User: What surface does this minibinder cover? The target is annotated as a Terrabacteria phosphoglycerate kinase.

Target: MTHLYLIRHAEALNAVQHRFGDLDLTPRGIRQAERLRDRLATGEIAADVLISSTLRRAYQTAEIIAPALGLPIIPDDEVQEMREGQAAGLSEEEFVARFGSPNFEQNLFQPVAPEGESWPEFMLRVGRALQRITHEYAGKTIVVVCHGGVIDGSFIYFFGLSSFSIPSVLFRTENTSITHWYYGTSFSRKHACWHLLSYNDTYHLRGME

Starting binder: RTREDREEDQEHYRKLLRKIMRKTAEASGGRLSRRETLRSAALYLRFIAYMIDAAGDLQDVLAEVQ

Folding the sequences together gives this model.
């Protein structure tokens, strides 16, 4: 039986400044991660493995929660968010002004930003990363600190959805939310399969300003 | 996030959406309907949001234009 917990990183300067780049957590993001740390310190998740995206906002979140799990952080570039390419360092406004408006419905394989990723490339990367992680740590309880797009990719991967189409459904996850996948049998299923046990759980943020 | 912060974020994304819609219409050379233009612009904005961990205000902006 394998447990996979996907945690979206805490609030980062990217959201506040509307800017691309490898930026730090905000002070509010630090408080969010500390709330998550305190929740995890109760022993709710008996984790065997702690993996983090190498983007600063994810790695800083993992650093804050790692003491509560009693684990070292295993960095993993393949659970990074959709890669920014030439958008890095720009504001959203500067990016839109410079790079215009691609037509992804008619050119699905066009990168969102030059030297970045297209949607299918991003989904393939996420699917390969999840496959590798869940096979390497089969039978373990795995925590992965990552990003909204990676968590969306988990639904595409585990539900067997096409990476060659643009999803008609959005999966919203909040900063520091916990999404829990489980591989095993159940009363109603005789063969092992993946179960979504919880989604976008932010209980630790209740009452936070 | 204060109420004012949320309002600033919403206005930011309205401005981006309008800019993307203009650029999409121009790039299409008139081959896209207004509905197709909006859908394409919204998708572009959605992918931008993936790249930078945009606030949840994207959905609020999209709901306003429907």
């Amino acid at each position: 039986m394998t447990h996979l917990y996907l945690i979206r990183h805490a609030e980062a300067l990217n959201a506040v400044q509307h800017r691309f780049g490898d930026l730090d957590l905000t002070p509010r993001g630090i408080r969010q991660a500390e709330r998550l740390r305190d929740r995890l310190a109760t022993g709710e998740i008996a984790a065997d493995v702690l993996i983090s995206s190498t983007l600063r906002r994810a790695y800083q979140t993992a650093e804050i929660i790692a003491p509560a799990l009693g684990l070292p952080i295993i960095p993993d570039d393949e659970v990074q968010e959709m890669r920014e390419g030439q958008a890095a360092g720009l504001s959203e406004e500067e990016f839109v002004a410079r790079f215009g408006s691609p037509n992804f419905e008619q050119n699905l394989f066009q990168p969102v930003a030059p030297e970045g990723e297209s949607w299918p490339e991003f989904m393939l990367r996420v699917g390969r990363a999840l496959q590798r992680i869940t096979h390497e740590y089969a039978g373990k309880t795995i925590v992965v600190v990552c990003h909204g797009g990676v968590i969306d990719g988990s639904f595409i991967y585990f539900f067997g959805l096409s990476s060659f189409s643009i999803p008609s459904v959005l999966f919203r996850t909040e900063n520091t939310s916990i999404t829990h996948w489980y591989y095993g049998t159940s009363f109603s299923r005789k063969h092992a399969c993946w179960h979504l046990l919880s989604y976008n759980d932010t209980y630790h943020l209740r009452g936070m300003e | 996030r204060t109420r004012e912060d949320r309002e600033e974020d919403q206005e930011h994304y309205r401005k981006l959406l309008r800019k993307i819609m203009r650029k999409t219409a121009e790039a299409s050379g008139g081959r896209l309907s207004r509905r197709e233009t909006l859908r394409s612009a919204a998708l572009y904005l959605r992918f931008i949001a993936y790249m930078i961990d945009a606030a949840g205000d994207l959905q609020d902006v999209l709901a306003e234009v429907q």

Advisor: It covers a hydrophobic patch, including target F20, F95, F104 and W119, bordered by polar H18, E92 and R8. Binder helix 2 lies across the patch, and helix 1 runs along its edge. All structures and binding effects here are computed, not measured. Each design is compared with the reference, the best so far, and its swaps carry forward only if it takes over that role.

User: What about I20→R + I48→L + D53→E? I20 touches target V96, I48 meets F20, E92 and F95, and loop residue D53 pairs with R8.

Advisor: Predicted affinity is far lower, and no reliable pose emerges. Arginine may suit the nonpolar V96 poorly, but any of these swaps could be responsible.

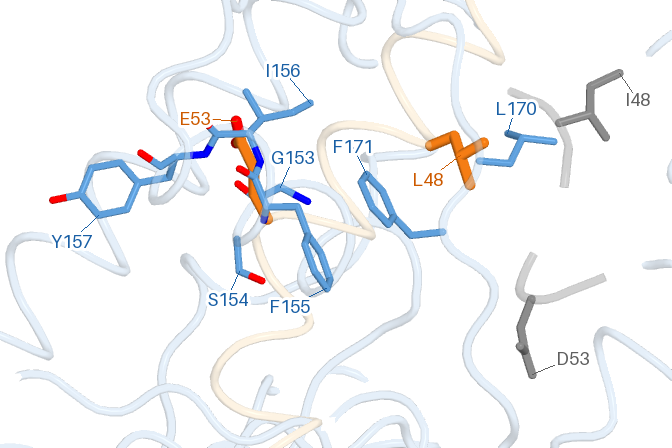
I48→L + D53→E overlaid on the reference pose near target F155, L170 and F171, with old side chains gray, new ones orange and target residues blue. In every panel, a dashed line is a polar contact in that particular model; the text counts only contacts that most of the models share.

User: And R39→P + R46→Q in helix 2? R39 pairs with target E105, while R46 hydrogen-bonds to the P167 and V169 backbone.

Advisor: This design has far lower predicted affinity and cannot be placed confidently. Proline probably disrupts the helix, though glutamine may contribute.

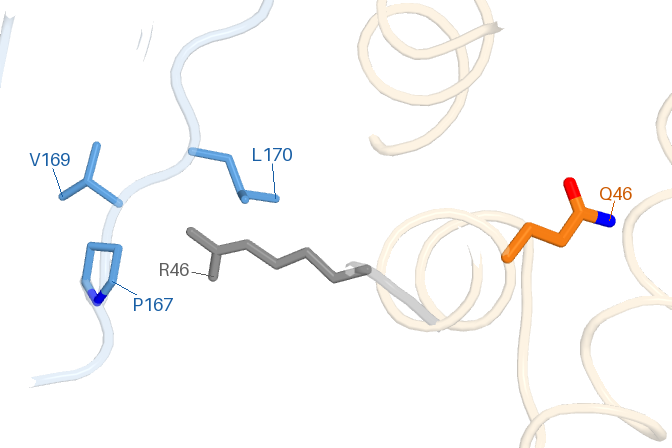
R46→Q overlaid on the reference pose beside target P167, V169 and L170.

User: I52 ends helix 2 against target N14, H18, R19, F20 and E92. What does I52→T do?

Advisor: Predicted affinity is far higher, making this the reference. Threonine still contacts R19, F20 and E92, and adds a hydrogen bond to E92 and a backbone bond with A15. A smaller side chain with a hydroxyl seems to suit this polar rim.

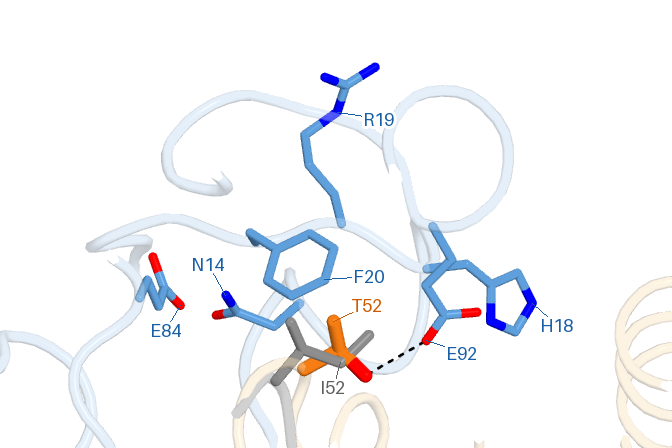
I52→T among target N14, H18, F20 and E92.

User: How about Y50→M + L62→F? Y50 in helix 2 touches target W119, G148 and G149 and hydrogen-bonds to D152; L62 in helix 4 grazes L170.

Advisor: Predicted affinity is higher, so both join the reference. M50 nestles against target E81, M82, F122 and G149, while binder F62 has no lasting contact. Flexible, nonpolar methionine may fit better, although its effect is not isolated.

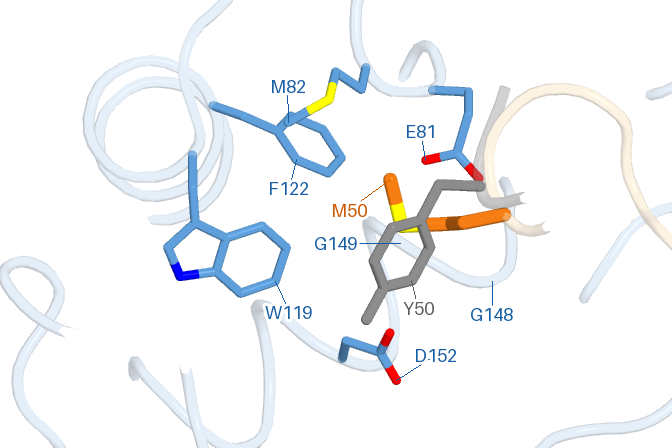
Y50→M among target M82, W119, F122 and D152.

User: And Y44→A + D57→F? Y44 in helix 2 rests on target F95, S101, P102 and F104; D57 in helix 3 pairs with R172.

Advisor: Together they give far lower predicted affinity. Alanine hardly reaches the target and the salt bridge disappears; either loss could matter.

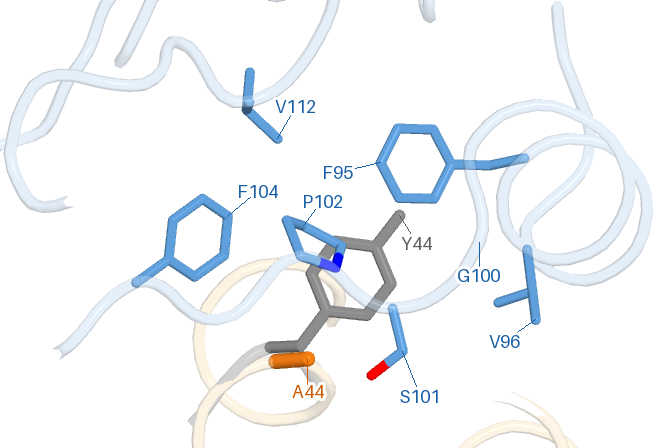
Y44→A beside target F95, S101, P102 and F104.

User: What of M50→Y + M51→V + D53→Q? Both methionines touch target M82, with M51 also on F20, E84 and V112; D53 pairs with R8 and R57.

Advisor: Predicted affinity is far lower. Tyrosine regains target D152, but valine loses M82 and V112, and glutamine keeps hydrogen bonds without salt bridges. Thinner hydrophobic packing is one plausible cause.

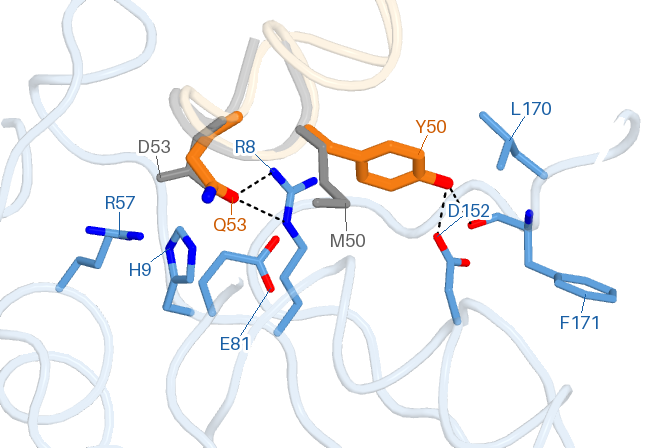
D53→Q + M50→Y near target R8, H9, R57 and D152.

User: S40 in helix 2 brushes target P102 and N103. What about S40→R?

Advisor: Predicted affinity is about the same, so the reference stays. Arginine lies against N103, perhaps offset by packing lost at binder R39 and M50.

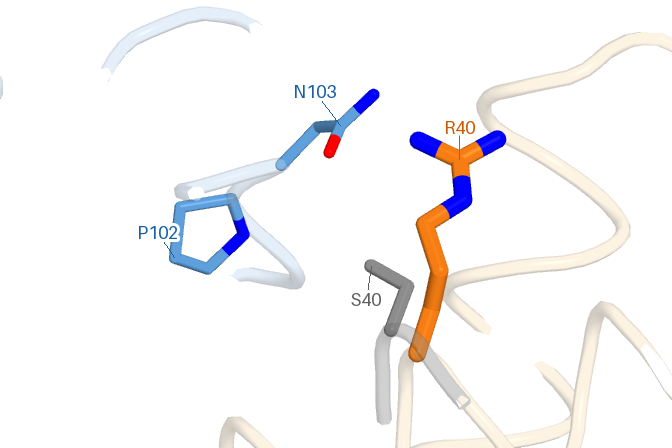
S40→R beside target P102 and N103.

User: Y13 in helix 1 packs against and hydrogen-bonds to target H18 and E92. How does Y13→K fare?

Advisor: Its predicted affinity is lower. Lysine finds no stable partner despite the acidic E92, suggesting that charge cannot replace the ring and hydroxyl.

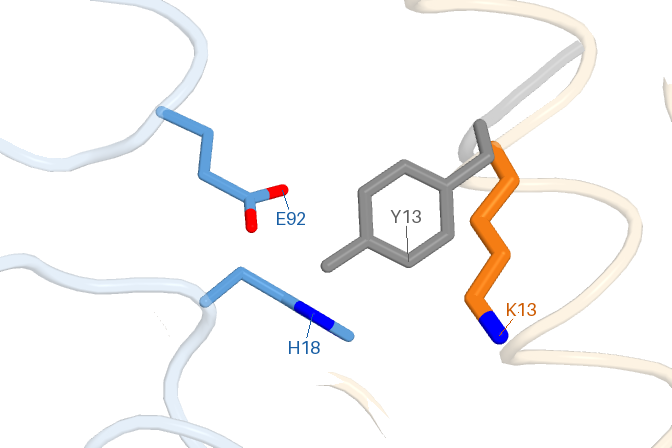
Y13→K beside target H18 and E92.

User: And K19→R + M50→R? K19 in helix 1 touches target V96, and M50 sits against E81, M82, F122 and G149.

Advisor: Predicted affinity comes out lower, although binder R19 and R50 form salt bridges with target E93 and D152, respectively. Burying a charge at 50 may cost more than pairing it repays.

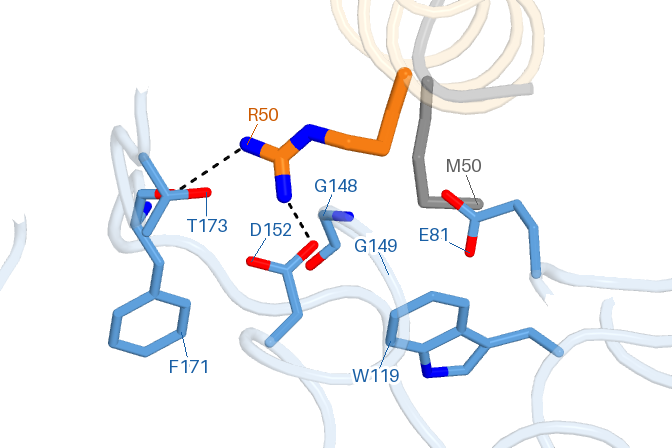
M50→R near target G148, D152 and F171.

User: What about S40→A + D53→G + D57→T? S40 skims target N103, D53 pairs with R8 and R57, and D57 with R172.

Advisor: Predicted affinity is essentially unchanged, and the reference stands. Alanine touches N103, glycine's backbone bonds to R8, and threonine has no persistent contact. The lost salt bridges seem dispensable, at least in this combination.

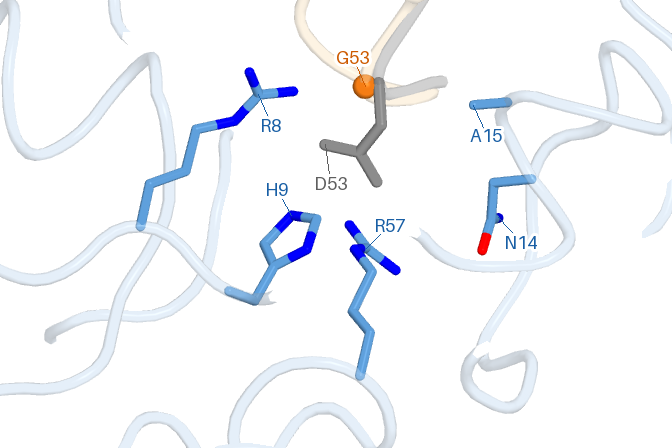
D53→G near target R8, H9 and R57.

User: Besides its ring contacts, Y44 hydrogen-bonds to the target's G100 backbone. What does Y44→Q do?

Advisor: It leaves predicted affinity about level, so tyrosine stays. Glutamine hydrogen-bonds to target S101 and touches F104, so reach may matter more here than aromaticity.

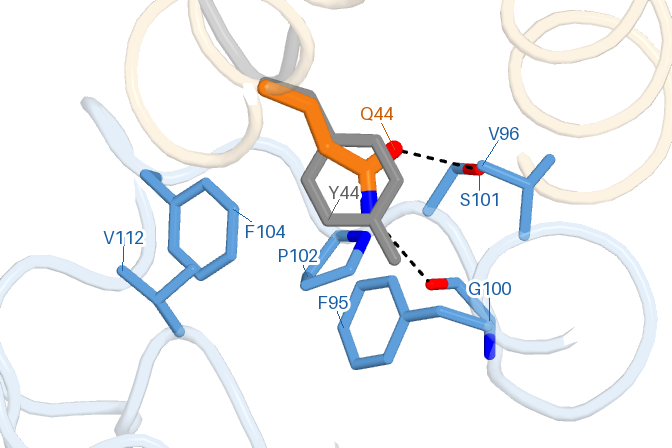
Y44→Q beside target G100, S101 and F104.

User: And Y13→Q + L16→E + I20→Y in helix 1? Y13 holds target H18 and E92, L16 touches E92 and V96, and I20 touches V96.

Advisor: Predicted affinity is far lower, with no dependable pose. Glutamate may repel target E92, compounding the loss of the binder's Y13 ring.

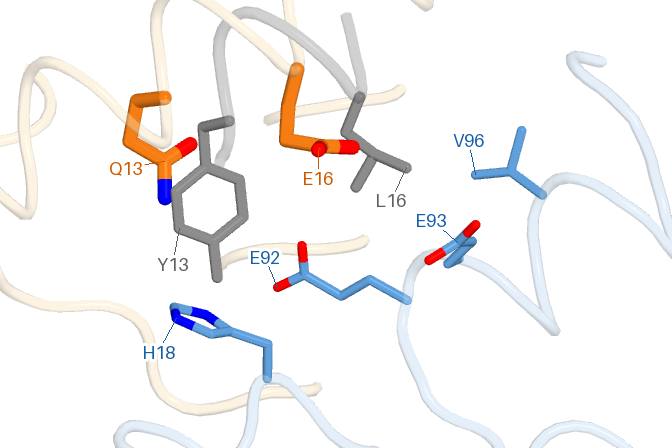
L16→E + Y13→Q near target H18, E92, E93 and V96.

User: D53 sits against target H9 while pairing with R8 and R57. What about D53→W?

Advisor: That swap gives far lower predicted affinity. Tryptophan contacts target R8 and R172 through N175, while binder T24 and Y44 lose hydrogen bonds. Its bulk probably shifts the binder.

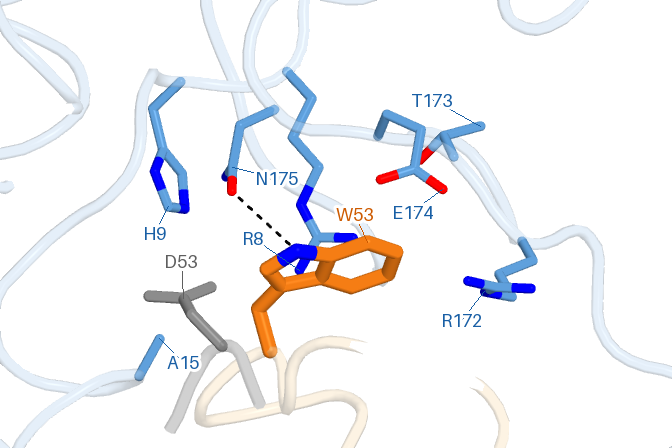
D53→W among target R8, R172, T173, E174 and N175.

User: How about D9→S + S40→R + D53→G? D9 in helix 1 hydrogen-bonds to target H18, S40 brushes N103, and D53 has those salt bridges.

Advisor: Predicted affinity is higher, and all three enter the reference. Serine grazes H18, arginine meets N103, and glycine's backbone bonds to R8. Binder T52, A54 and Q59 gain contacts with target N14, A15 and R172, respectively. Glycine may let the loop settle, but no single swap can be credited.

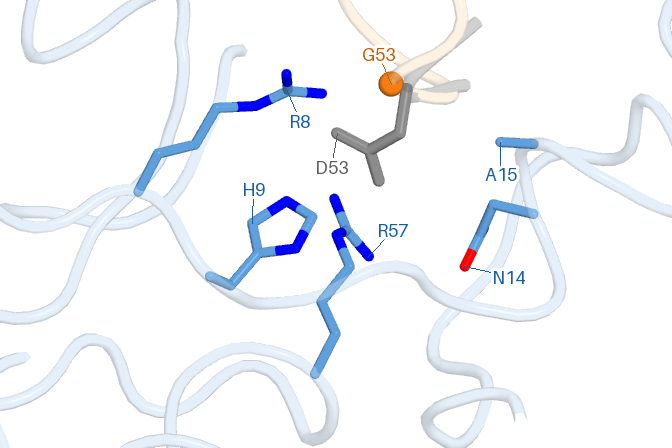
D53→G near target R8, N14, A15 and R57.

User: And L43→F + R46→K + T52→I in helix 2? L43 touches target F104 and I166, R46 touches L170, and T52 bonds to A15 and E92.

Advisor: Here predicted affinity is lower. Phenylalanine trades target F104 for E105, lysine scarcely reaches L170, and isoleucine lacks threonine's hydrogen bonds, which likely explains part of the drop.

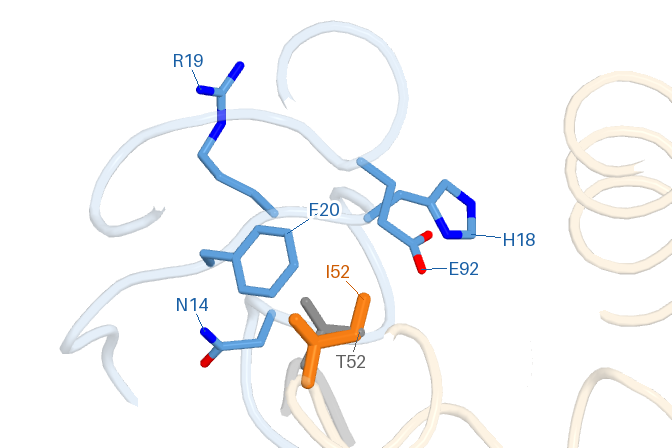
T52→I among target N14, H18, F20 and E92.

User: What of M50→N + T52→L? M50 occupies the pocket by target M82 and F122, and T52 bonds to A15 and E92.

Advisor: The pair has lower predicted affinity. Asparagine only skims target E81, and leucine packs without those hydrogen bonds. Each site apparently prefers its previous polarity.

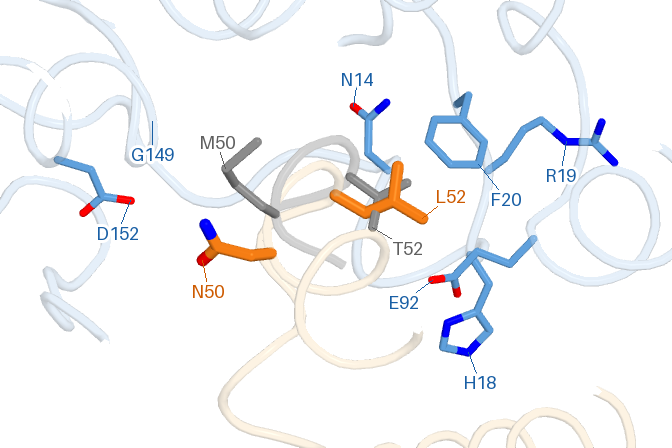
T52→L + M50→N near target N14, F20, E92 and G149.

User: And I20→L + L43→Y? I20 touches target V96; L43 touches F104 and I166.

Advisor: Predicted affinity is lower. Leucine keeps V96, but tyrosine, like phenylalanine, exchanges target F104 for E105. A ring may fit poorly at 43, though neither appears as a lone swap.

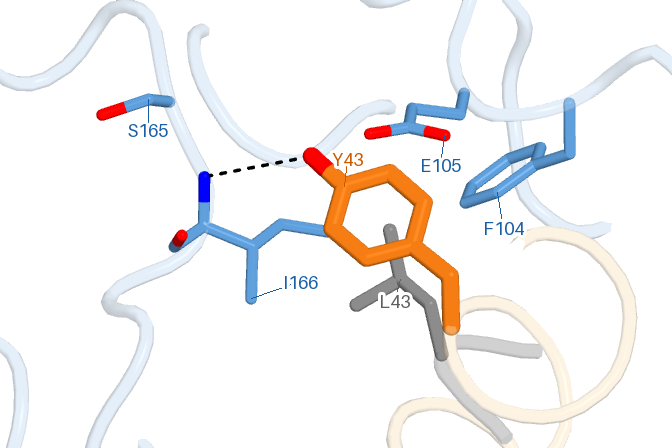
L43→Y beside target F104, E105 and I166.

User: What about H12→S + L16→Y + M50→Q? H12 in helix 1 touches target H18 and bonds to E92, L16 meets E92 and V96, and M50 lies by M82 and F122.

Advisor: Predicted affinity is far lower. Serine loses contact, tyrosine moves to target E93, and glutamine trades pocket packing for a D152 hydrogen bond. Losses on both helices probably add up.

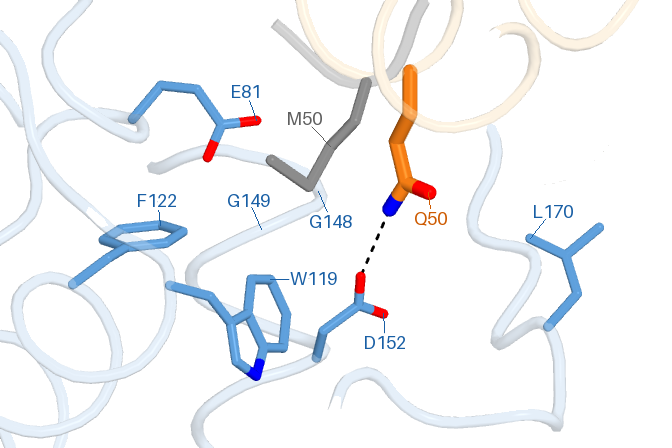
M50→Q among target E81, F122, G149 and D152.

User: Which design comes out best overall?

Advisor: The one carrying D9→S + S40→R + Y50→M + I52→T + D53→G + L62→F, whose predicted affinity is far higher than the start's and whose interface is confidently modelled.

Final binder: RTREDREESQEHYRKLLRKIMRKTAEASGGRLSRRETLRRAALYLRFIAMMTGAAGDLQDVFAEVQ

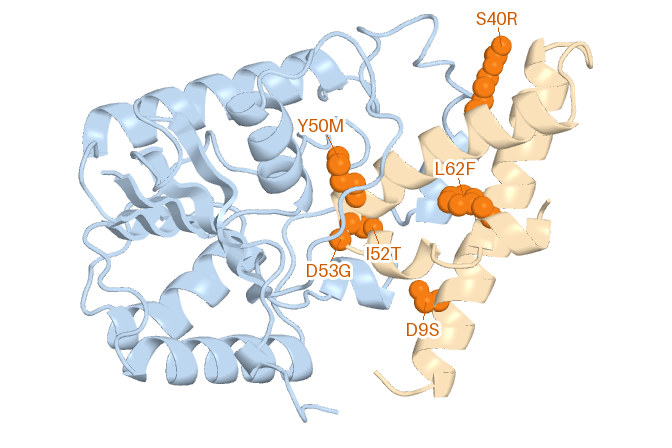
The final complex, with the target pale blue, the binder pale orange and side chains that differ from the start as orange spheres.

User: So what does this target want from a binder?

Advisor: The predictions favor a hydrophobic face on helix 2, with L43, F47, I48 and M51 covering the target's aromatic patch. The clearest gain is threonine at 52, bonding to target E92 and A15. On helix 1, H12 and Y13 hold target H18 and E92, while L16 and I20 cover V96. Binder position 44 accepts tyrosine or glutamine. Methionine at 50 and glycine at 53 also look favorable, though only combined swaps support them.

The predictions disfavor tryptophan at 53 and lysine at 13. Less certainly, they argue against polar side chains at 50, rings at 43, alanine at 44 and proline in helix 2. Fit appears to count for more than added salt bridges.